# Mutating an antibody against the antitoxin HicB

The target is HicB, the antitoxin of a bacterial toxin–antitoxin pair. The site considered here spans strands, their neighbouring loops and a helical stretch, and it mixes acidic side chains with aliphatic and aromatic ones.

Target sequence: MKSSAKLNLTAVYEPAPEGGFTCAFEEFPEVFSEGETVEEAEANLLDALRLVLDYHRDEARKRKPAPGSVRHRIELAPA

The binder is an antibody Fv with a heavy chain (HC) and a light chain (LC).

Starting design: VH: QVQLVQSGAEVKKPGASVKVSCKASGYTYRNYKIHWVRQAPGQGLEWMGYIKLNTGRTKYHQNFKDRVTMTRDTSISTAYMELSRLRSDDTAVYYCARNDPILHKELIIHYWGQGTTVTVSS VL: DIVMSQSPSSLSASVGDRVTITCKSSQSIYNSLISKNGLAWYQQKPGKSPKLLIYWASNLESGVPDRFSGSGSGTDFTLTISSLQPEDFATYYCQQNYDGYTFGQGTKLEIK

Co-folded model of the target and the binder:
């Protein structure tokens, strides 16, 4: 009953002209990577997601929040 | 900050080989490539190939595939480019360069070494 | 190979001039999966390593003055410098990353 909201992203893998695969999340194409196999490309894509999120987290921490702001860390589970 | 530090200048005779090193400081997005790009005096930039530092896989431009070997030593974060059977028209500055690991820039060559001058003369 | 052709090969201009450099690829370098043109622009001064100016055809790299801009898509791309400064006299290269990596032959920008 409590496991109602899971986050799904769809990875797309396209053969690259030079060989291997280019990949991206179709819902979030700003996160993309590549690899020689689908399995490698997927591992690299997940690494790219983590790096993008870490960057945004670091940038967000530089901003001074408005007085009275509330900050909650929300954990999301992959589906 | 990200730095690529290359080995020093080389003077070689025709028929010899040269091996240039490129040490990448800073760690280590797993999926990055070290590119090698050369520039003959007064000429443009010529892409030679890359090596993936984590896997050792290479891609060579057709013009160099018979004479170039790219290797790496992951324990010291160093890539190597060896060009064999040198000719006088291989005289050039050889650069190593790396992709940017941040914000949609994985395929973007951003960081460049200082260059290594290789002179091939009789 | 994708051939990248720059025009002009060289030009002379004065401080304050507006300059346009073009780059044409032998085939489309638009990557539809990521919705980006695989085109970058580099500046190189004598004795120095290349410096990234523009990536994905139109994105200005951090720290690059906003007098530099890039435009175009598919096969036809343009670098524009809106008002030349003394430090802008250099050689400029376009570069594709869609199929391997290929540089244009360069455009040398000199003081008139």
């Amino acid at each position: 009953m409590k496991s109602s909201a899971k986050l799904n992203l769809t990875a797309v893998y396209e053969p690259a002209p030079e060989g291997g695969f280019t990949c991206a999340f179709e819902e979030f194409p700003e996160v993309f990577s590549e690899g020689e196999t689908v399995e490698e490309a997927e591992a690299n894509l997940l690494d790219a997601l983590r790096l993008v999120l870490d960057y945004h987290r670091d940038e967000a921490r530089k901003r001074k929040p408005a007085p009275g702001s509330v900050r909650h860390r929300i954990e999301l589970a992959p589906a | 900050q990200v730095q690529l530090v290359q080995s020093g200048a080389e003077v070689k005779k025709p028929g010899a080989s040269v091996k240039v090193s490129c040490k990448a400081s800073g760690y280590t997005y797993r999926n990055y490539k070290i590119h090698w790009v050369r520039q003959a005096p007064g000429q443009g930039l010529e892409w030679m190939g890359y090596i993936k530092l984590n896997t050792g896989r290479t891609k060579y431009h057709q013009n160099f595939k018979d004479r170039v070997t790219m290797t790496r030593d992951t324990s010291i974060s160093t890539a190597y480019m060896e060009l064999s059977r040198l000719r006088s028209d291989d005289t050039a500055v050889y650069y190593c360069a790396r992709n940017d690991p941040i914000l949609h820039k994985e395929l973007i060559i951003h960081y460049w070494g200082q260059g290594t001058t290789v002179t091939v003369s009789s | 190979d994708i051939v990248m052709s720059q025009s002009p090969s060289s030009l002379s201009a004065s401080v304050g001039d507006r300059v346009t450099i073009t780059c044409k690829s032998s085939q489309s370098i638009y990557n539809s999966l990521i919705s980006k043109n695989g085109l970058a622009w580099y500046q190189q001064k004598p004795g120095k390593s290349p410096k990234l100016l523009i990536y994905w055809a139109s994105n200005l790299e951090s720290g690059v003055p906003d007098r530099f801009s890039g435009s175009g898509s598919g096969t036809d791309f343009t670098l524009t410098i809106s008002s030349l400064q003394p430090e802008d006299f250099a050689t400029y290269y376009c570069q594709q990353n869609y199929d391997g990596y290929t540089f244009g032959q360069g455009t040398k920008l000199e003081i008139k």

Each chain is numbered sequentially, and binder residues always carry HC or LC. All structures and outcomes here come from computation, and none has been measured. Each step is compared with the working design, the best so far, which is initially the starting design.

## Step 1: HC arginine 30 to asparagine, HC leucine 103 to valine, LC leucine 33 to aspartate

This triple variant is predicted to bind far worse. In the working design, HC Arg30 forms a salt bridge with target Asp47, HC Leu103 rests against target Tyr55, and LC Leu33 covers the target's strands at Val12, Glu14 and Thr22 to Ala24. The variant has no reliable pose. Burying aspartate near a glutamate could be costly, but any of the mutations may contribute.

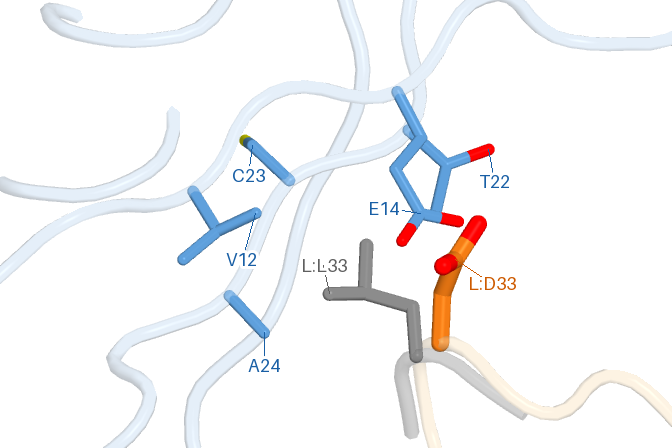
LC leucine 33 to aspartate, overlaid on the earlier pose, with the old side chain gray, the new one orange, and target Val12, Glu14, Thr22, Cys23 and Ala24 blue. The close-ups each come from a single predicted structure, whose polar contacts are dashed; some don't hold up in repeat predictions, and the text doesn't count them.

## Step 2: HC asparagine 31 to isoleucine

The isoleucine variant's predicted affinity decreases. HC Asn31, in CDR-H1, lies against Asn44 on the target's helix. Isoleucine's contacts are uncertain, but a branched hydrocarbon probably suits this polar neighbour less well than an amide does.

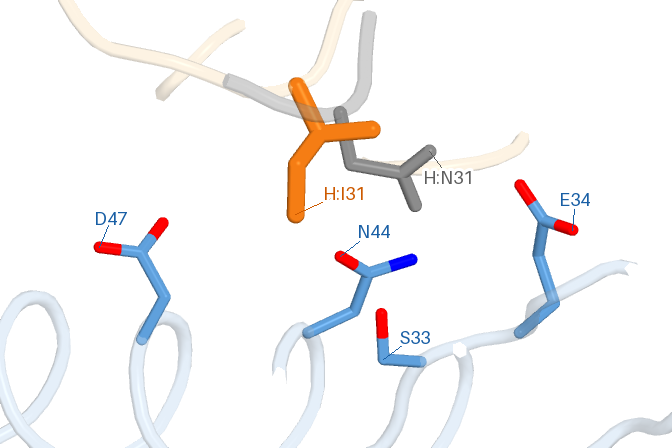
HC asparagine 31 to isoleucine, with target Ser33, Glu34, Asn44 and Asp47.

## Step 3: HC lysine 105 to tryptophan

Here tryptophan lowers predicted binding. HC Lys105, in CDR-H3, has no consistent target contact, and the variant cannot be placed confidently, so the contacts do not explain the loss.

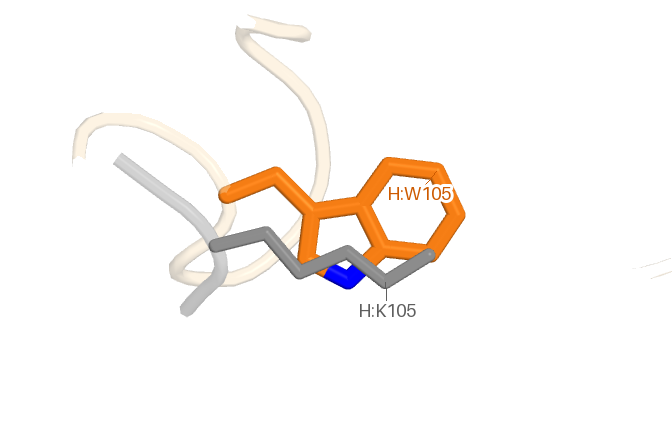
HC lysine 105 to tryptophan, with no target residue near enough to draw.

## Step 4: HC leucine 53 to proline, HC histidine 104 to methionine, HC glutamate 106 to proline

For this combination, modelled affinity holds steady. HC position 53 has no lasting target contact before or after. HC Met104 still touches target Glu30, but lacks histidine's hydrogen bond to that residue's backbone and its contact with target Phe32. HC Pro106 trades glutamate's packing and hydrogen bond at target Ser33 for packing on target Phe32. Elsewhere, the LC Gly100 backbone gains a hydrogen bond to target Glu18. Gains and losses may cancel, and the working design is unchanged.

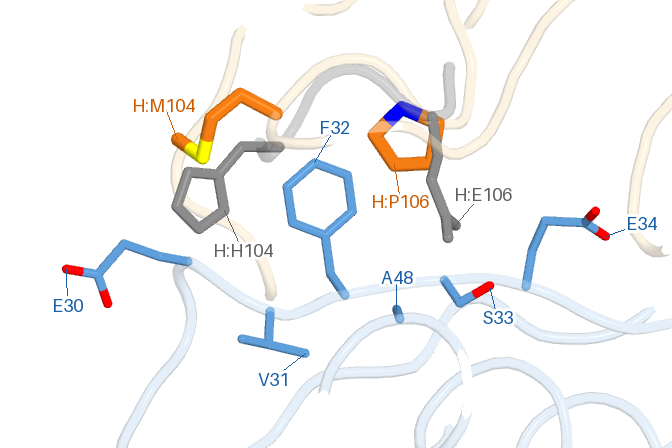
HC histidine 104 to methionine and HC glutamate 106 to proline, with target Glu30, Phe32 and Ser33.

## Step 5: LC leucine 33 to valine

The computed result for valine is weaker binding. No dependable pose emerges, but valine is shorter and branches nearer the backbone, so it may not cover the target's strands as leucine does. Being hydrophobic seems insufficient at this CDR-L1 position.

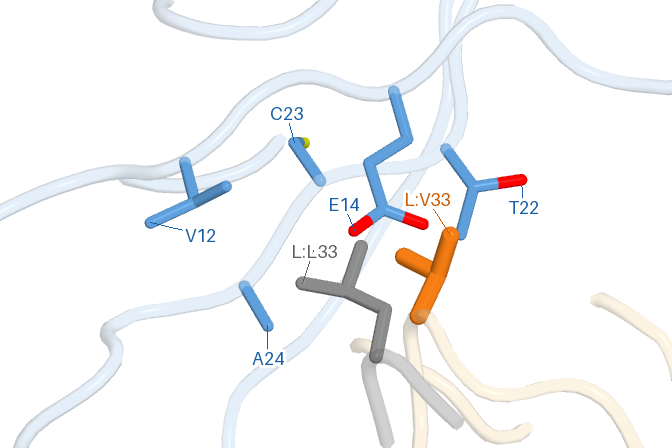
LC leucine 33 to valine, overlaid on the earlier pose beside target Val12, Glu14 and Thr22 to Ala24.

## Step 6: HC tyrosine 50 to glycine, HC lysine 59 to asparagine, LC aspartate 99 to asparagine

This variant is expected to bind far worse. Beforehand, HC Tyr50 has no regular target contact, HC Lys59 grazes target Glu18, and LC Asp99 sits against target Pro17. The new pose is unresolved. Removing a ring could unsettle CDR-H2, and removing a positive charge could lessen attraction to this acidic site, but the effects cannot be separated.

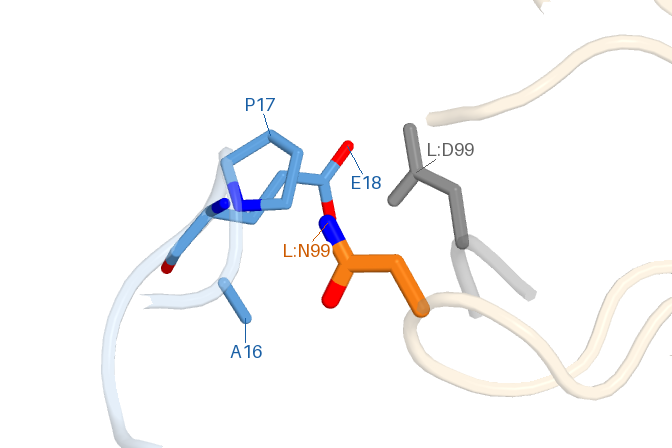
LC aspartate 99 to asparagine, with target Ala16, Pro17 and Glu18.

## Step 7: HC isoleucine 102 to tryptophan, HC histidine 104 to phenylalanine, HC lysine 105 to proline

This variant's predicted affinity decreases sharply. HC Ile102 only brushes target Tyr55, while HC His104 makes a hydrogen bond to the target's Glu30 backbone that a phenyl ring cannot supply. Added bulk and a rigid proline might also distort CDR-H3, although no trustworthy pose shows this.

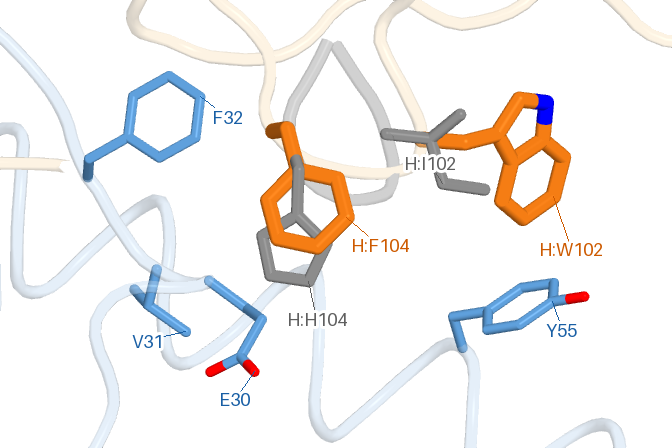
HC histidine 104 to phenylalanine and HC isoleucine 102 to tryptophan, with target Glu30, Phe32 and Tyr55.

## Step 8: HC arginine 30 to tyrosine

Here tyrosine lowers modelled binding and leaves the pose uncertain. HC Arg30 pairs with target Asp47 but also lies near the like charge of target Arg50. A neutral ring removes both attraction and repulsion, and the attraction appears to matter more.

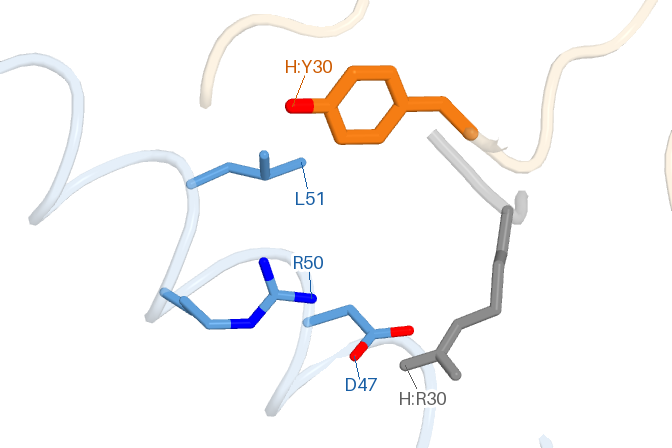
HC arginine 30 to tyrosine, overlaid on the earlier pose beside target Asp47, Arg50 and Leu51.

## Step 9: HC arginine 30 to phenylalanine

For the phenylalanine variant, predicted affinity declines. Its contacts are unresolved, but this ring offers target Asp47 neither a charge nor a hydrogen bond, and bulk apparently does not compensate.

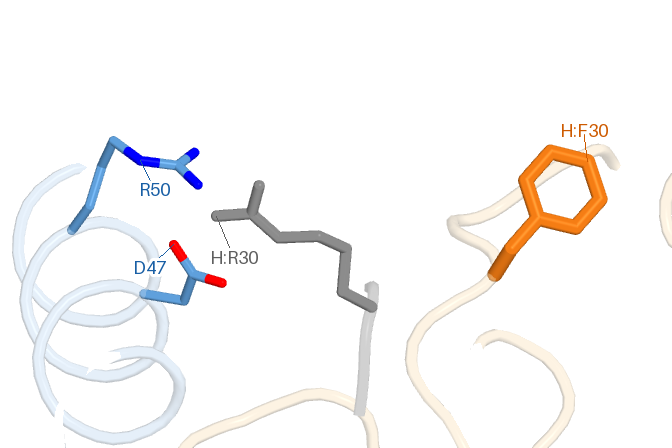
HC arginine 30 to phenylalanine, overlaid on the earlier pose beside target Asp47 and Arg50.

## Step 10: HC arginine 30 to serine

The computation for serine gives weaker binding, again without a settled pose. Since a small polar residue loses ground as the large rings do, the likely common cause is losing arginine's long, charged reach toward target Asp47.

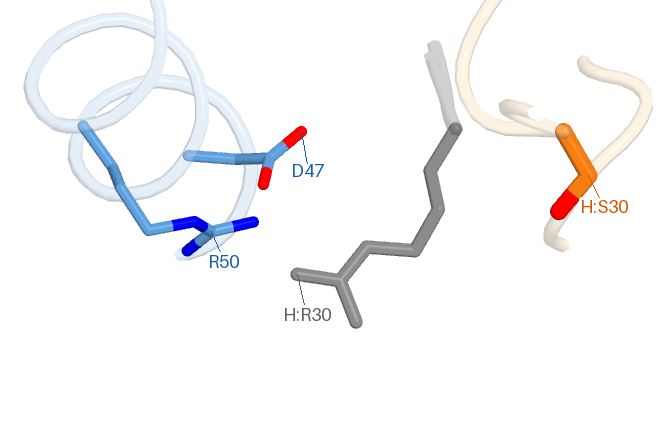
HC arginine 30 to serine, with target Asp47 and Arg50.

## Step 11: LC aspartate 99 to arginine

The arginine variant is predicted to bind worse. LC Asp99, in CDR-L3, leans on target Pro17. A positive charge might seem attractive near target Glu18, yet no clear pose results. Local fit may count for more than charge here.

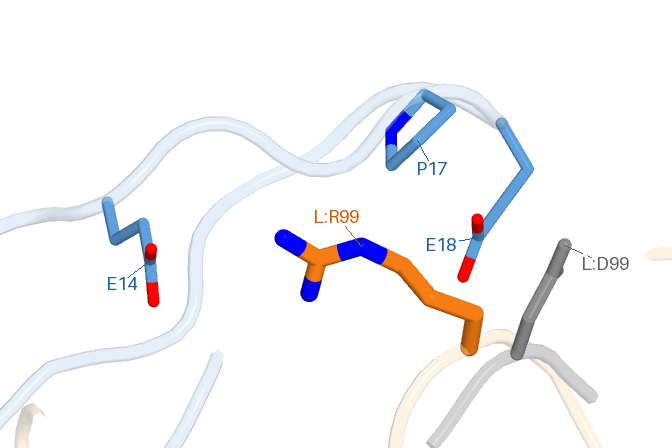
LC aspartate 99 to arginine, with target Glu14, Pro17 and Glu18.

## Step 12: HC leucine 107 to phenylalanine

The phenylalanine variant's predicted affinity increases. HC Leu107, in CDR-H3, hardly reaches target Glu34, whereas HC Phe107 packs against target Phe32 and Glu34. The broad, flat ring probably fills space over this strand that leucine leaves open. This variant becomes the working design.

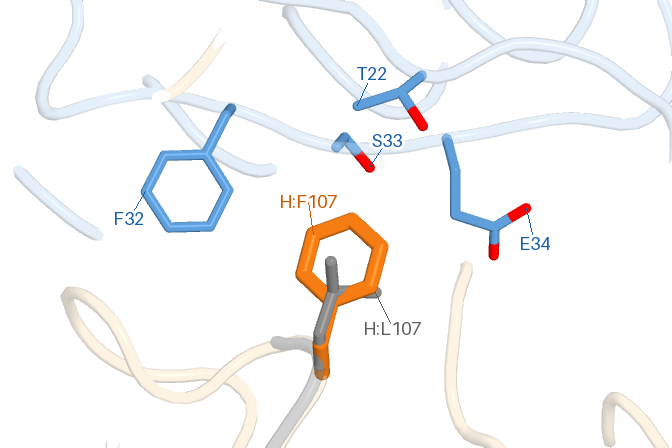
HC leucine 107 to phenylalanine, with target Thr22, Phe32, Ser33 and Glu34.

## Step 13: LC aspartate 99 to tyrosine

Here tyrosine greatly lowers computed binding, and the complex cannot be modelled reliably. Like arginine, tyrosine is much larger than aspartate and may crowd the target's Pro17 loop. Both also remove the negative charge, as asparagine does in step 6, so size may not be the whole explanation.

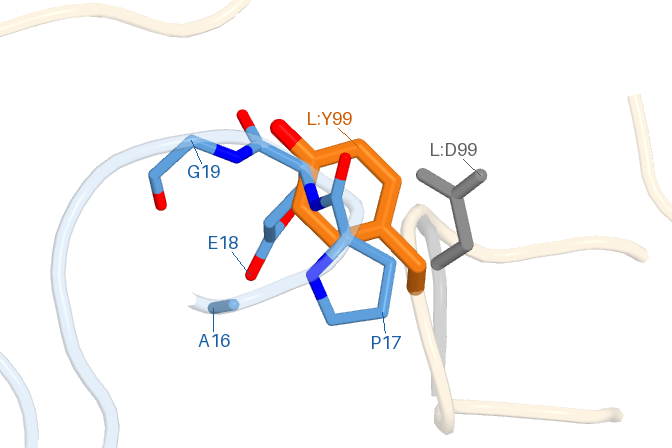
LC aspartate 99 to tyrosine, overlaid on the earlier pose beside target Ala16 to Gly19.

## Step 14: HC isoleucine 102 to leucine

For the leucine variant, predicted affinity holds steady. HC Ile102 now packs against target Tyr55, and leucine does likewise, while LC Lys36 gains contact with target Phe32. The tyrosine ring seems to accept either isomer. The working design keeps isoleucine.

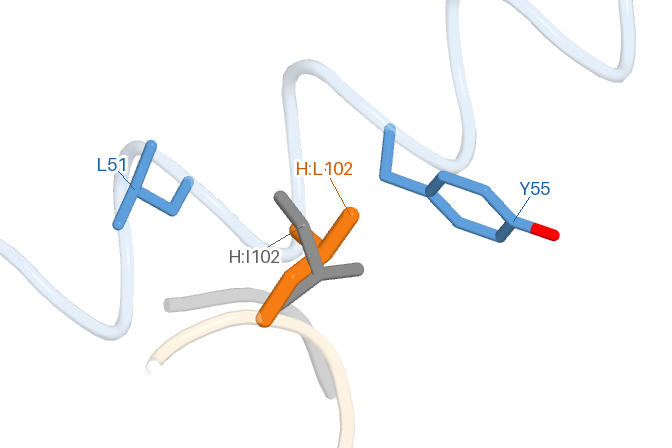
HC isoleucine 102 to leucine, with target Leu51 and Tyr55.

## Step 15: HC phenylalanine 107 to threonine

The computed result for threonine is far weaker binding. Its placement is uncertain, but a short polar side chain is unlikely to span target Phe32 and Glu34 as the ring does. Together with leucine, it suggests that this position rewards broad nonpolar coverage.

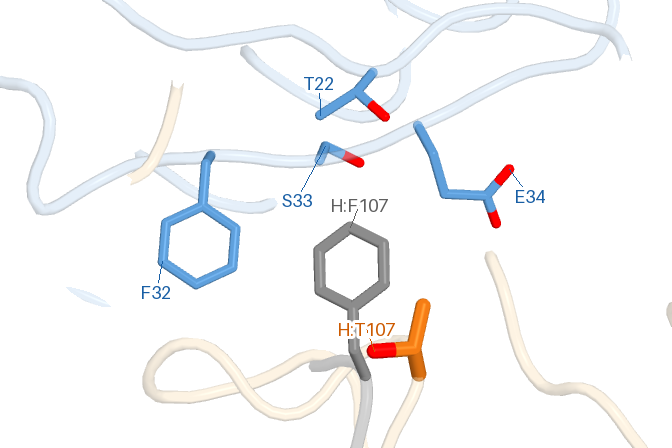
HC phenylalanine 107 to threonine, with target Thr22, Phe32, Ser33 and Glu34.

## Step 16: HC arginine 30 to asparagine, HC lysine 33 to arginine, LC lysine 36 to methionine

This variant is predicted to bind far worse, with no convincing pose. HC Arg30 and HC Lys33 form salt bridges with target Asp47 and Glu34 respectively, while LC Lys36 skims target Phe32. Arginine at HC position 33 preserves charge but alters shape. The loss fits the earlier replacements of HC Arg30, though the other mutations may add to it.

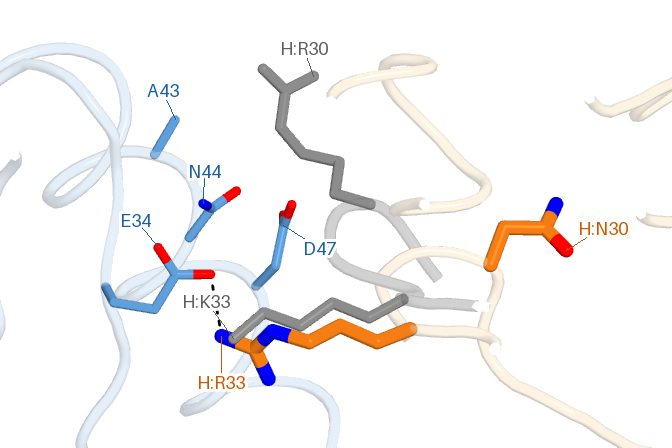
HC lysine 33 to arginine and HC arginine 30 to asparagine, with target Glu34, Ala43, Asn44 and Asp47.

## Step 17: LC glycine 100 to leucine

The leucine variant's modelled affinity increases. LC Gly100, in CDR-L3, scarcely meets target Glu18, whereas leucine packs against it, plausibly using the nonpolar stem that even a charged residue offers. LC Asp99 now lies near the like charge of target Glu18, apparently a tolerable cost. The mutation joins the working design.

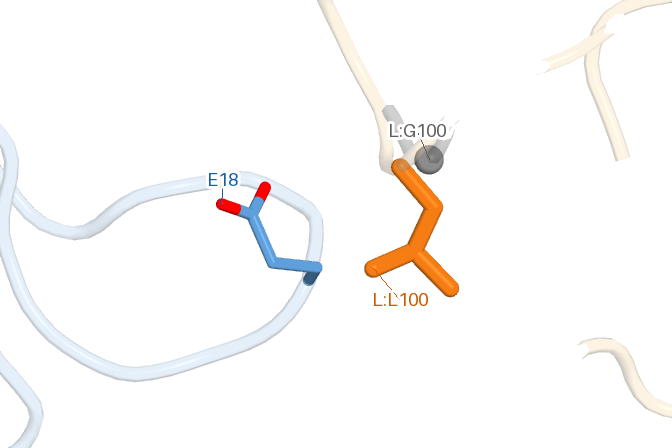
LC glycine 100 to leucine, with target Glu18.

## Step 18: HC histidine 104 to methionine, LC asparagine 31 to tyrosine, LC tyrosine 98 to tryptophan

Here the combination raises predicted binding. HC Met104 gives up the hydrogen bond to the target's Glu30 backbone but keeps the packing on target Glu30 and Phe32. LC Tyr31 lies against target Thr22, which asparagine only grazes, and LC Trp98 meets target Pro17 with a larger ring than before.

Elsewhere, HC Thr28 gains a backbone hydrogen bond to target Arg50, and HC Tyr29 gains a hydrogen bond to target Ser33 and contact with target Ala48. The antibody may be seating more snugly overall, but no single mutation can take the credit. All are carried forward.

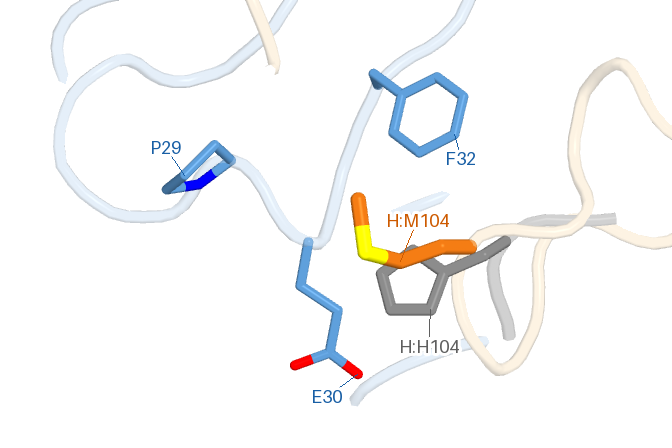
HC histidine 104 to methionine, with target Pro29, Glu30 and Phe32.

## The final design

The best design is the step 18 variant, predicted to bind far better than the start. It carries HC Met104, HC Phe107, LC Tyr31, LC Trp98 and LC Leu100.

Final design: VH: QVQLVQSGAEVKKPGASVKVSCKASGYTYRNYKIHWVRQAPGQGLEWMGYIKLNTGRTKYHQNFKDRVTMTRDTSISTAYMELSRLRSDDTAVYYCARNDPILMKEFIIHYWGQGTTVTVSS VL: DIVMSQSPSSLSASVGDRVTITCKSSQSIYYSLISKNGLAWYQQKPGKSPKLLIYWASNLESGVPDRFSGSGSGTDFTLTISSLQPEDFATYYCQQNWDLYTFGQGTKLEIK

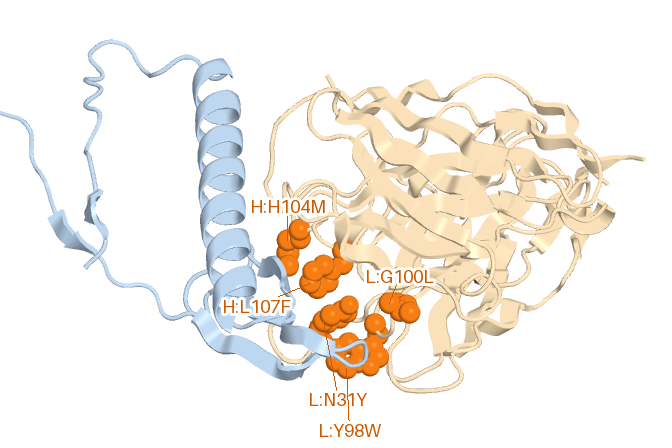
The whole final complex, with the target pale blue, the binder pale orange, and side chains that differ from the start as orange spheres.

## What HicB wants from a binder

Against the acidic patch, the predictions favor positive and polar side chains. In the final model, HC Lys33, HC Lys52 and HC Lys59 form a salt-bridge network with target Glu34, Glu36 and Glu40, and HC Asn31 hydrogen-bonds to target Glu34 and Asn44. HC Arg30 outperforms every replacement tried, although it ends up engaging target Ala43, Asn44 and Asp47 through packing and hydrogen bonds instead of its initial salt bridge.

Elsewhere they favor nonpolar side chains with enough reach: phenylalanine at HC 107 over target Phe32 to Glu34, leucine at LC 33 across the strands, and leucine at LC 100 against target Glu18. Isoleucine or leucine serves at HC 102 beside target Tyr55. HC Met104, LC Tyr31 and LC Trp98 are favored as a set.

The predictions argue against shortening LC Leu33 or HC Phe107, neutralizing HC Arg30, or placing isoleucine at HC 31 or tryptophan at HC 105. They also favor keeping aspartate at LC 99 over a bulky arginine or tyrosine, despite the target's acidic Glu18 nearby.